# Fitting a minibinder to a restriction-modification specificity domain

How does a small helical protein grip a surface where hydrophobic side chains, charged groups and exposed loop backbone lie side by side? Covering nonpolar atoms is favorable, but any polar group buried along with them needs a partner to replace water. Here that problem is posed by a type I restriction modification DNA specificity domain-containing protein from Bacillota.

Target sequence: MFPQNGETVPRLRFTNFVSPWEQRKLEEVSKRVRGNDGRMDLPTLTISARNGWLDQRERFSGNIAGNEQKNYTLLKKGELSYNHGNSKSAKYGTIFTLRTYEEALVPRVYHSFKTTQEASSDFIEYMFATKRPDRELRKLVSSGARMDGLLNINYNDFVGIKIILPSIEEQIRISGFLRNLDHTIALHHEQIDKLIKLKNAYLKMMFI

Starting 77-residue binder: SEEEEEEEINFEIAYQQLIDMLNEGGTPEEIAKTLKKILGDYTKKFIKFLERKVRSKNNKEFVKILIEIIRYLKKLL

The predicted pose of the binder on its target:
Amino acid sequence: MFPQNGETVPRLRFTNFVSPWEQRKLEEVSKRVRGNDGRMDLPTLTISARNGWLDQRERFSGNIAGNEQKNYTLLKKGELSYNHGNSKSAKYGTIFTLRTYEEALVPRVYHSFKTTQEASSDFIEYMFATKRPDRELRKLVSSGARMDGLLNINYNDFVGIKIILPSIEEQIRISGFLRNLDHTIALHHEQIDKLIKLKNAYLKMMFI
Amino acid sequence: SEEEEEEEINFEIAYQQLIDMLNEGGTPEEIAKTLKKILGDYTKKFIKFLERKVRSKNNKEFVKILIEIIRYLKKLL
Repeated sequence: MFPQNGETVPRLRFTNFVSPWEQRKLEEVSKRVRGNDGRMDLPTLTISARNGWLDQRERFSGNIAGNEQKNYTLLKKGELSYNHGNSKSAKYGTIFTLRTYEEALVPRVYHSFKTTQEASSDFIEYMFATKRPDRELRKLVSSGARMDGLLNINYNDFVGIKIILPSIEEQIRISGFLRNLDHTIALHHEQIDKLIKLKNAYLKMMFI
Repeated sequence: SEEEEEEEINFEIAYQQLIDMLNEGGTPEEIAKTLKKILGDYTKKFIKFLERKVRSKNNKEFVKILIEIIRYLKKLL
């Protein structure tokens, strides 16, 4: 559903969408989110490349921000953060949309933003998941990196990357379809986990 | 200075990468080895940065982990 290199239309498309996708800078469809309102009793989250948004309490029995929570960014549901984290699965960082909380505090060092009405946050997240933006991000690392192996892309350079977007209506259609698939996949994982637990219980109970 | 400000940003990024590796099951020794490779000659300064982080934290479990990472980083100097 996303165009390949040099193409302006995807090879698979929902019916009645015919216009070429348009090249835009991310800055044209985003607004920076920074600062907070002084509240400290909000969920405090980090990004894992593998798992998405993580509540610090799931790992450490409490938040790990300490005094630095005062400098964290207030992120609202539907807004995005980009984490520079370099890993095998995300060589040029990761981006996720906040969905599990209405509001949360996230590290100041993340590039946090909201989309304008010309872009869907869900679509932007899926676009980055395809790794297609990595071509643009790689150019920024090669031209401005200070330490080998440390990904540091400033906010202005990050939002200056070129992306290719369809109409907002098509963005919503594509991201809605993909979200339904992800939801179905998550339900199947839950069913598999339950069946594994049941099998193990029978093994334990049926043998002496 | 501009260079000191950029260095601090780089250390904040490396600190988030430390947290990312912890979230993915990395041990303090594995994390220290990776950070030493990334930071090179900046490792000694990063240790001082981490010591400041330890003093600003109140989560005992996390502080213990940071102290272990600092110990391994010092061994690699």

All structures and changes in binding described here are computed, not measured. Each variant is made from the incumbent, the best design so far, and compared with it. Edits always name binder residues.

## Q16H/D20Q/I38L

In binder helix 1, Q16 rests on target P107 and V109, and D20 hydrogen-bonds to target N83. I38, in helix 2, meets target G149 and L150. Is Q16H/D20Q/I38L predicted to bind less well than the starting design?

No, better binding is predicted, and this variant becomes the incumbent. H16 and L38 keep their predecessors' partners. Q20 retains the N83 bond and also packs against target G85, hydrogen-bonding to its backbone. A longer, neutral side chain may suit this spot, but no edit can be credited alone.

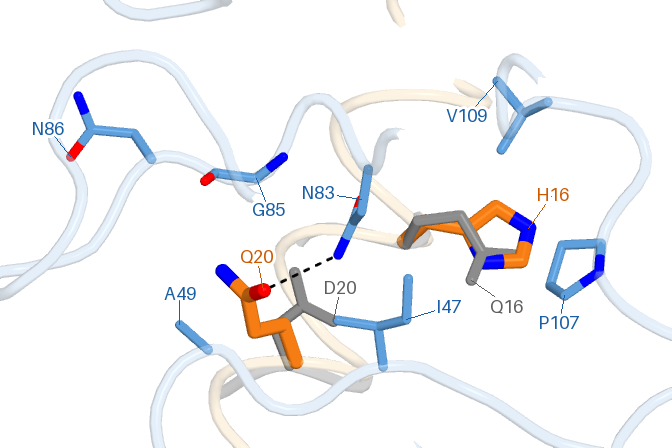
D20Q and Q16H near target N83, G85, P107 and V109, with old side chains gray, new ones orange and target residues blue. Each close-up shows one of several predicted models, with close polar atoms joined by dashes; the text counts only contacts that most of the models share.

## E6D/N59D/F62T

Binder E6, in helix 1, grazes target N152. The loop residue N59 hydrogen-bonds to the backbone of target F60, G62 and N63, while F62, in helix 4, lies against target F60 and I64. Does E6D/N59D/F62T strengthen predicted binding?

No, predicted binding weakens. D6 gains a salt bridge to target R146, and D59 bonds to target S61 and the G62 backbone, but T62 reaches only I64. Losing aromatic cover over target F60, or the amide donor at binder position 59, may outweigh the gains.

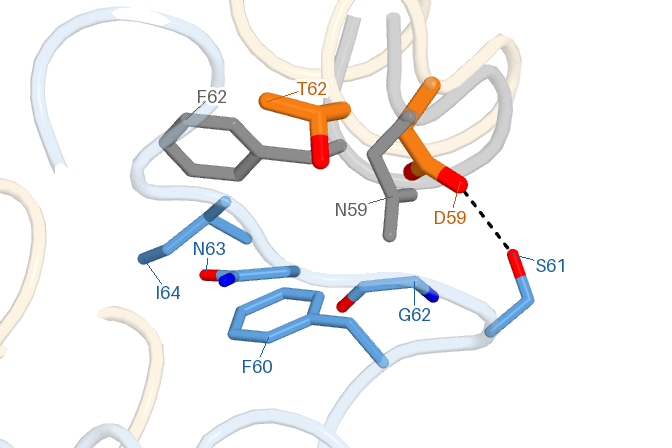
N59D and F62T beside target F60, S61, G62, N63 and I64.

## N23M

Binder N23, in helix 1, touches target L54 and hydrogen-bonds to target T46, Q56 and the I47 backbone. Is N23M a stronger binder in the model?

Yes, it is modelled as stronger and becomes the incumbent. M23 gives up the hydrogen bonds and nestles against target T46, L54, Q56 and R59. Polar residues have carbon-rich parts too, and flexible methionine probably covers these without the cost of stripping water from an amide.

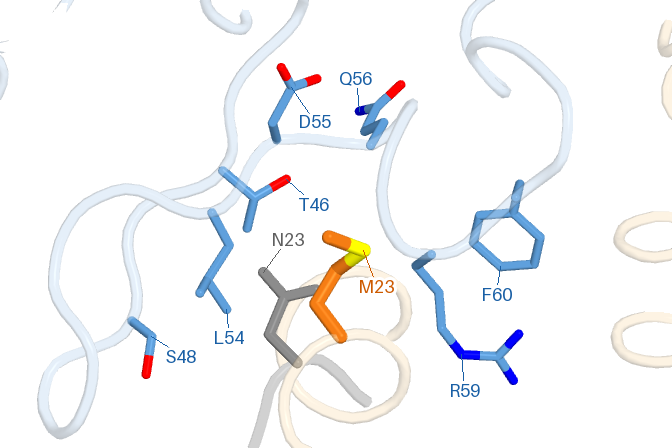
N23M among target T46, L54, Q56 and R59.

## Q20E/S56E/F62L

Binder Q20 now touches target T46 and bonds to N83. S56, in helix 3, has no lasting contact, and F62 covers target F60 and I64. Should Q20E/S56E/F62L be classed as enhancing, reducing or neutral for predicted affinity?

The prediction is neutral, so the incumbent stays. E20 keeps the N83 bond, lies along target I47 and S48, and bonds to the A49 backbone. E56 only brushes target N67, and L62 keeps both hydrophobic partners. The contacts seem to be exchanged for others of similar worth.

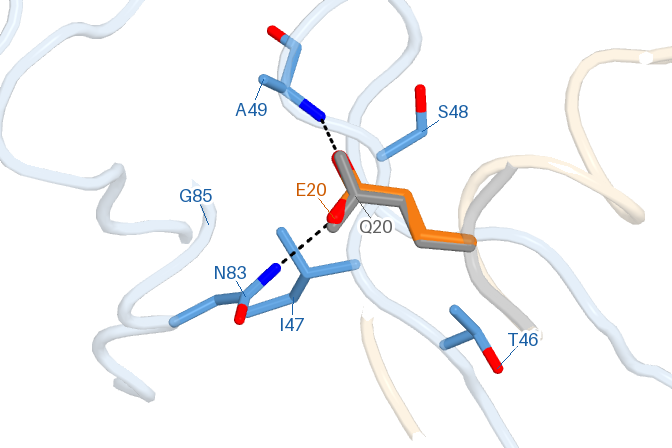
Q20E near target T46, I47, S48, A49 and N83.

## N58T

Binder N58 sits in a loop, with no persistent target contact. Is weaker binding predicted for N58T?

No, comparable binding is predicted. T58 also stays clear of the target, which probably explains the indifference.

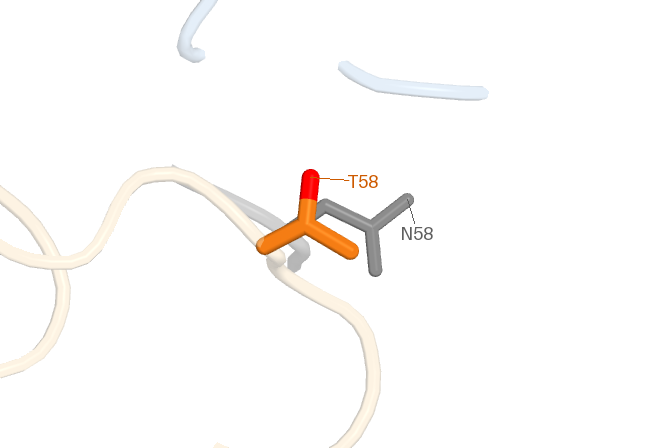
N58T, with no target residue close enough to be drawn.

## Q17Y

Binder Q17, in helix 1, leans on target G85. Does Q17Y bring about stronger computed binding?

No, computed binding roughly matches the incumbent's. Y17 keeps G85 and adds packing and a backbone hydrogen bond at target N86. The contacts do not explain why this earns nothing.

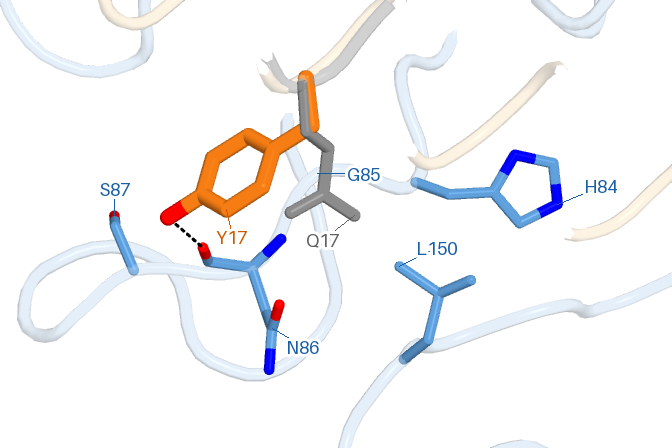
Q17Y beside target H84, G85 and N86.

## H16R

Binder H16 sits against target Y72, P107 and V109. Is H16R predicted to be a stronger binder?

No, it is predicted to be far weaker. Yet R16 forms a salt bridge with target E68, hydrogen-bonds to Y72 and packs on P107, V109 and Y110. These contacts do not account for the drop. Possibly a long, charged side chain is costly to bury where a compact ring fits.

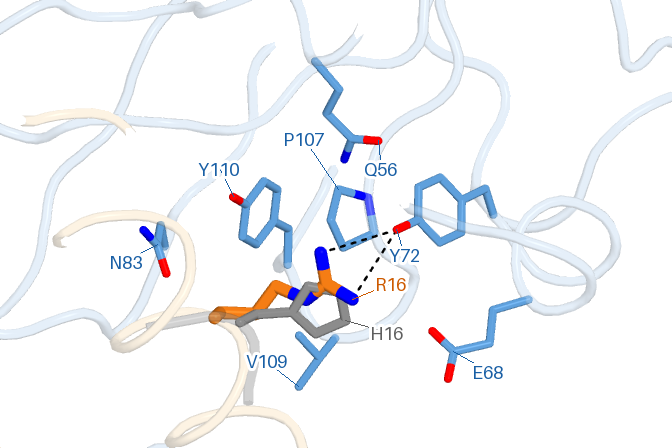
H16R among target E68, Y72, P107, V109 and Y110.

## N10R/I19A/E24D

These edits lie along binder helix 1. N10 touches target M147 and L150 and bonds to N152, and I19 meets target I64. E24 hydrogen-bonds to target S48 and, through backbone, to R50. Is N10R/I19A/E24D expected to enhance affinity, reduce it or leave it unchanged?

A large reduction is expected. R10 touches only N152, and A19 scarcely reaches target T46 and I64. D24 keeps the S48 bond but merely packs on R50. Thinner hydrophobic coverage is a plausible cause, though the edits cannot be separated.

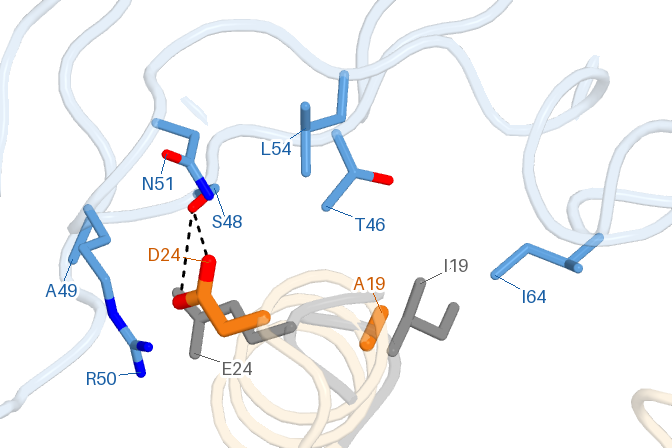
E24D and I19A near target T46, S48, R50 and I64.

## Q20E/D41K/F62L

Binder Q20 contacts target T46 and N83, the loop residue D41 has no regular partner, and F62 meets target F60 and I64. Would Q20E/D41K/F62L be expected to bind less well than the incumbent?

No, similar binding is expected. E20 again holds N83 and shifts toward target I47, S48 and A49, while L62 keeps its partners. K41 finds none, which may be why reversing that charge appears harmless.

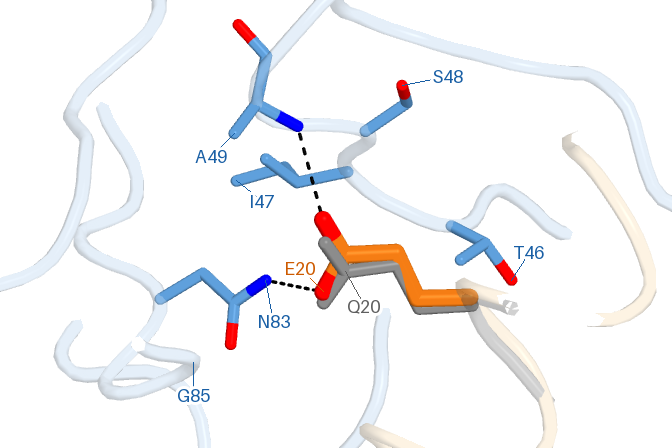
Q20E alongside target I47, S48, A49 and N83.

## L39I

Binder L39, in helix 2, rests on target M147. Does L39I improve predicted binding?

No, predicted binding is about level. I39 also rests on M147, suggesting that either branching pattern supplies enough hydrophobic surface.

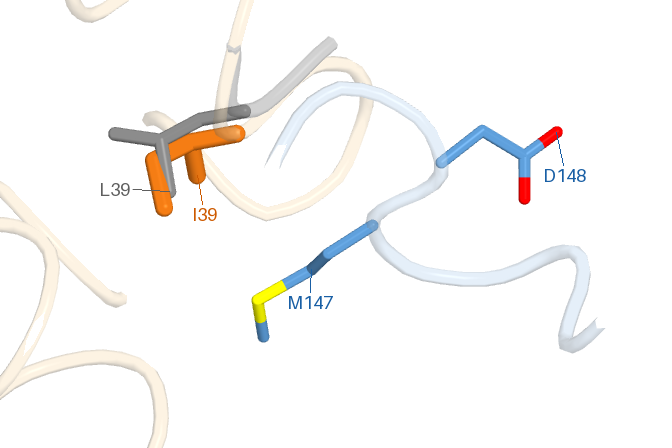
L39I next to target M147 and D148.

## I19L/E24H/L39H

Binder I19 meets target I64, E24 engages target S48 and R50, and L39 covers target M147. Is I19L/E24H/L39H a stronger binder by prediction?

No, it is a much weaker one in the model. L19 keeps I64, and H24 bonds to target S48 and N51 while touching R50. H39 leaves M147 and barely reaches target D148, and binder Q20 loses its bond to target N83. Uncovering M147 or removing the acid near R50 could each contribute.

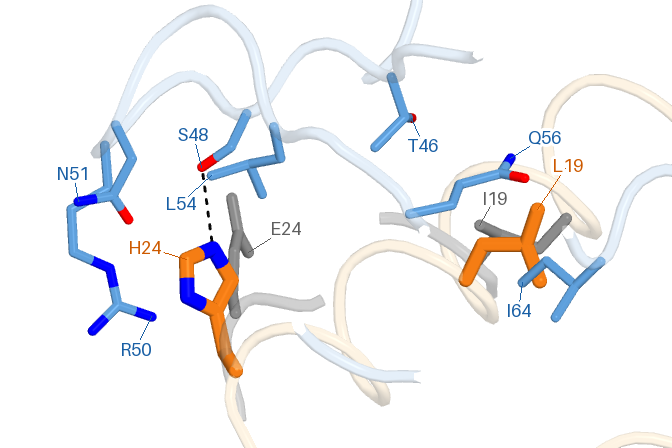
E24H and I19L near target S48, R50, N51 and I64.

## N10M/A14V/I65F

Binder N10 bonds to target N152 and touches M147 and L150. A14, also in helix 1, grazes target L150, and I65, in helix 4, skims target R59 and F60. Is N10M/A14V/I65F enhancing, reducing or neutral for computed affinity?

It reduces computed affinity. M10 lies on target R146, M147 and L150 but cannot keep the N152 bond. V14 makes only slight contact, while F65 packs against R59 and F60. The lost bond or crowding by larger side chains may be responsible.

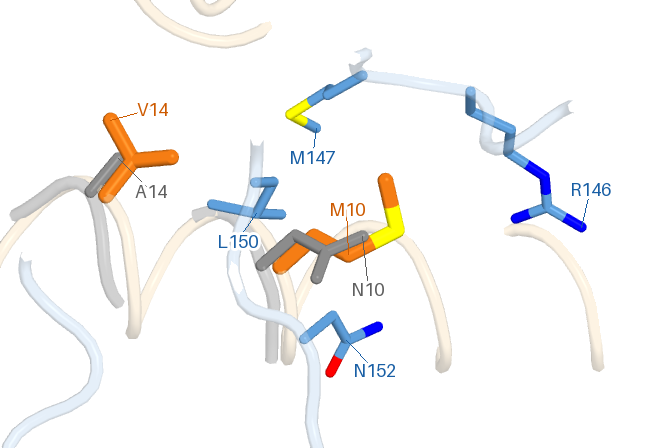
N10M and A14V near target R146, M147, L150 and N152.

## Q17W/M23H/E24N

Binder Q17 touches target G85, M23 lies among target T46, L54, Q56 and R59, and E24 engages target S48 and R50. Would weaker binding be predicted for Q17W/M23H/E24N?

Yes, far weaker binding is predicted. W17 moves onto target N86, and H23 keeps methionine's neighbors. N24 holds S48 but loses R50, and binder Q20 again lets go of target N83. A rigid, polar ring at position 23 or the missing charge at 24 may be at fault, but neither is isolated.

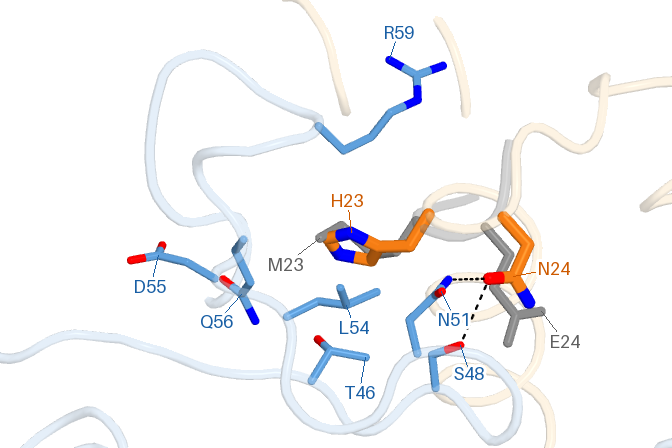
M23H and E24N near target T46, S48, L54, Q56 and R59.

## M23K

Binder M23 spans target T46, L54, Q56 and R59. Does M23K bring about stronger modelled binding?

No, modelled binding weakens sharply. K23 retains only L54, and the salt bridge between binder E61 and target R59 disappears. Lysine is long and flexible like methionine, so its positive charge, brought close to R59, is the likely problem.

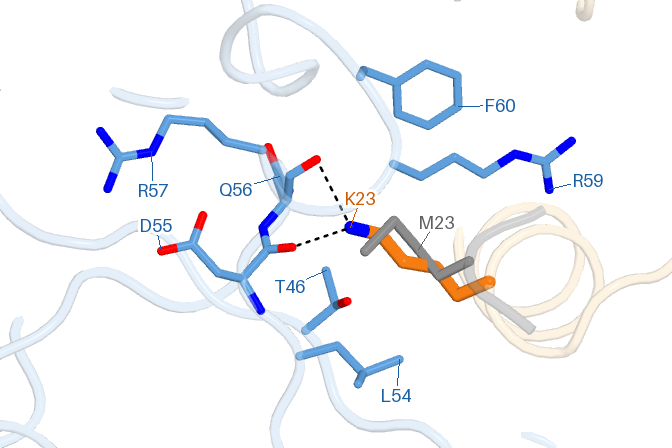
M23K among target T46, L54, Q56 and R59.

## F62L

Binder F62 lies against target F60 and I64. Is F62L, on its own, predicted to be a stronger binder?

No, it is predicted to bind about as well. L62 keeps both partners, so hydrophobic bulk seems sufficient here without an aromatic ring.

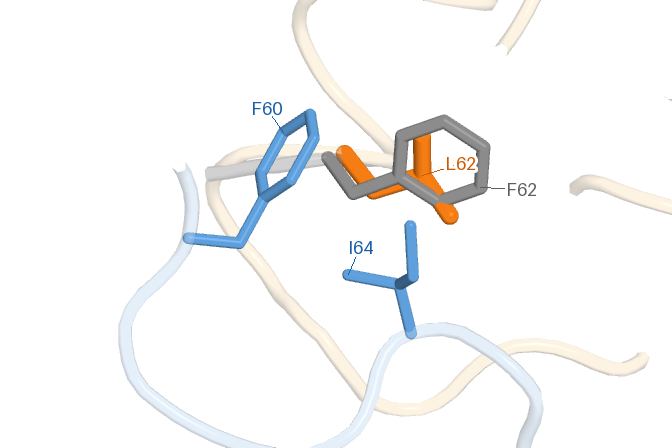
F62L against target F60 and I64.

## The resulting design

The best design carries Q16H/D20Q/N23M/I38L. It is predicted to bind far better than the starting design, with a confidently modelled interface.

Its sequence: SEEEEEEEINFEIAYHQLIQMLMEGGTPEEIAKTLKKLLGDYTKKFIKFLERKVRSKNNKEFVKILIEIIRYLKKLL

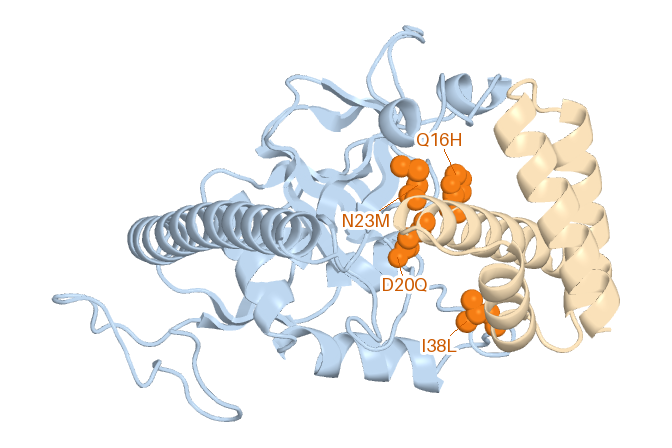
The whole final complex, with the target pale blue, the binder pale orange and side chains that differ from the start as orange spheres.

## What this target wants from a binder

Helix 1 carries much of the modelled interface, and single edits give the clearest lessons there. At binder position 23, the predictions favor flexible, nonpolar methionine over asparagine and strongly disfavor lysine. At position 16, facing target Y72, P107 and V109, they favor compact histidine well above arginine, despite arginine's salt bridge.

Combined edits give more tentative guidance. The predictions favor keeping binder N10 for its bond to target N152, a hydrophobic residue at 19 against target I64, and E24 beside target S48 and R50. Glutamine or glutamate at binder position 20 can hold target N83.

Elsewhere, the predictions accept leucine or isoleucine at binder position 39 against target M147, and phenylalanine or leucine at 62 against target F60 and I64. Variants with polar residues at either position fare worse, though alongside other edits. Tyrosine at binder position 17 and threonine at 58 make little difference. Overall, the predictions favor preserving hydrophobic cover and avoiding new positive charge at the closely packed positions of helix 1.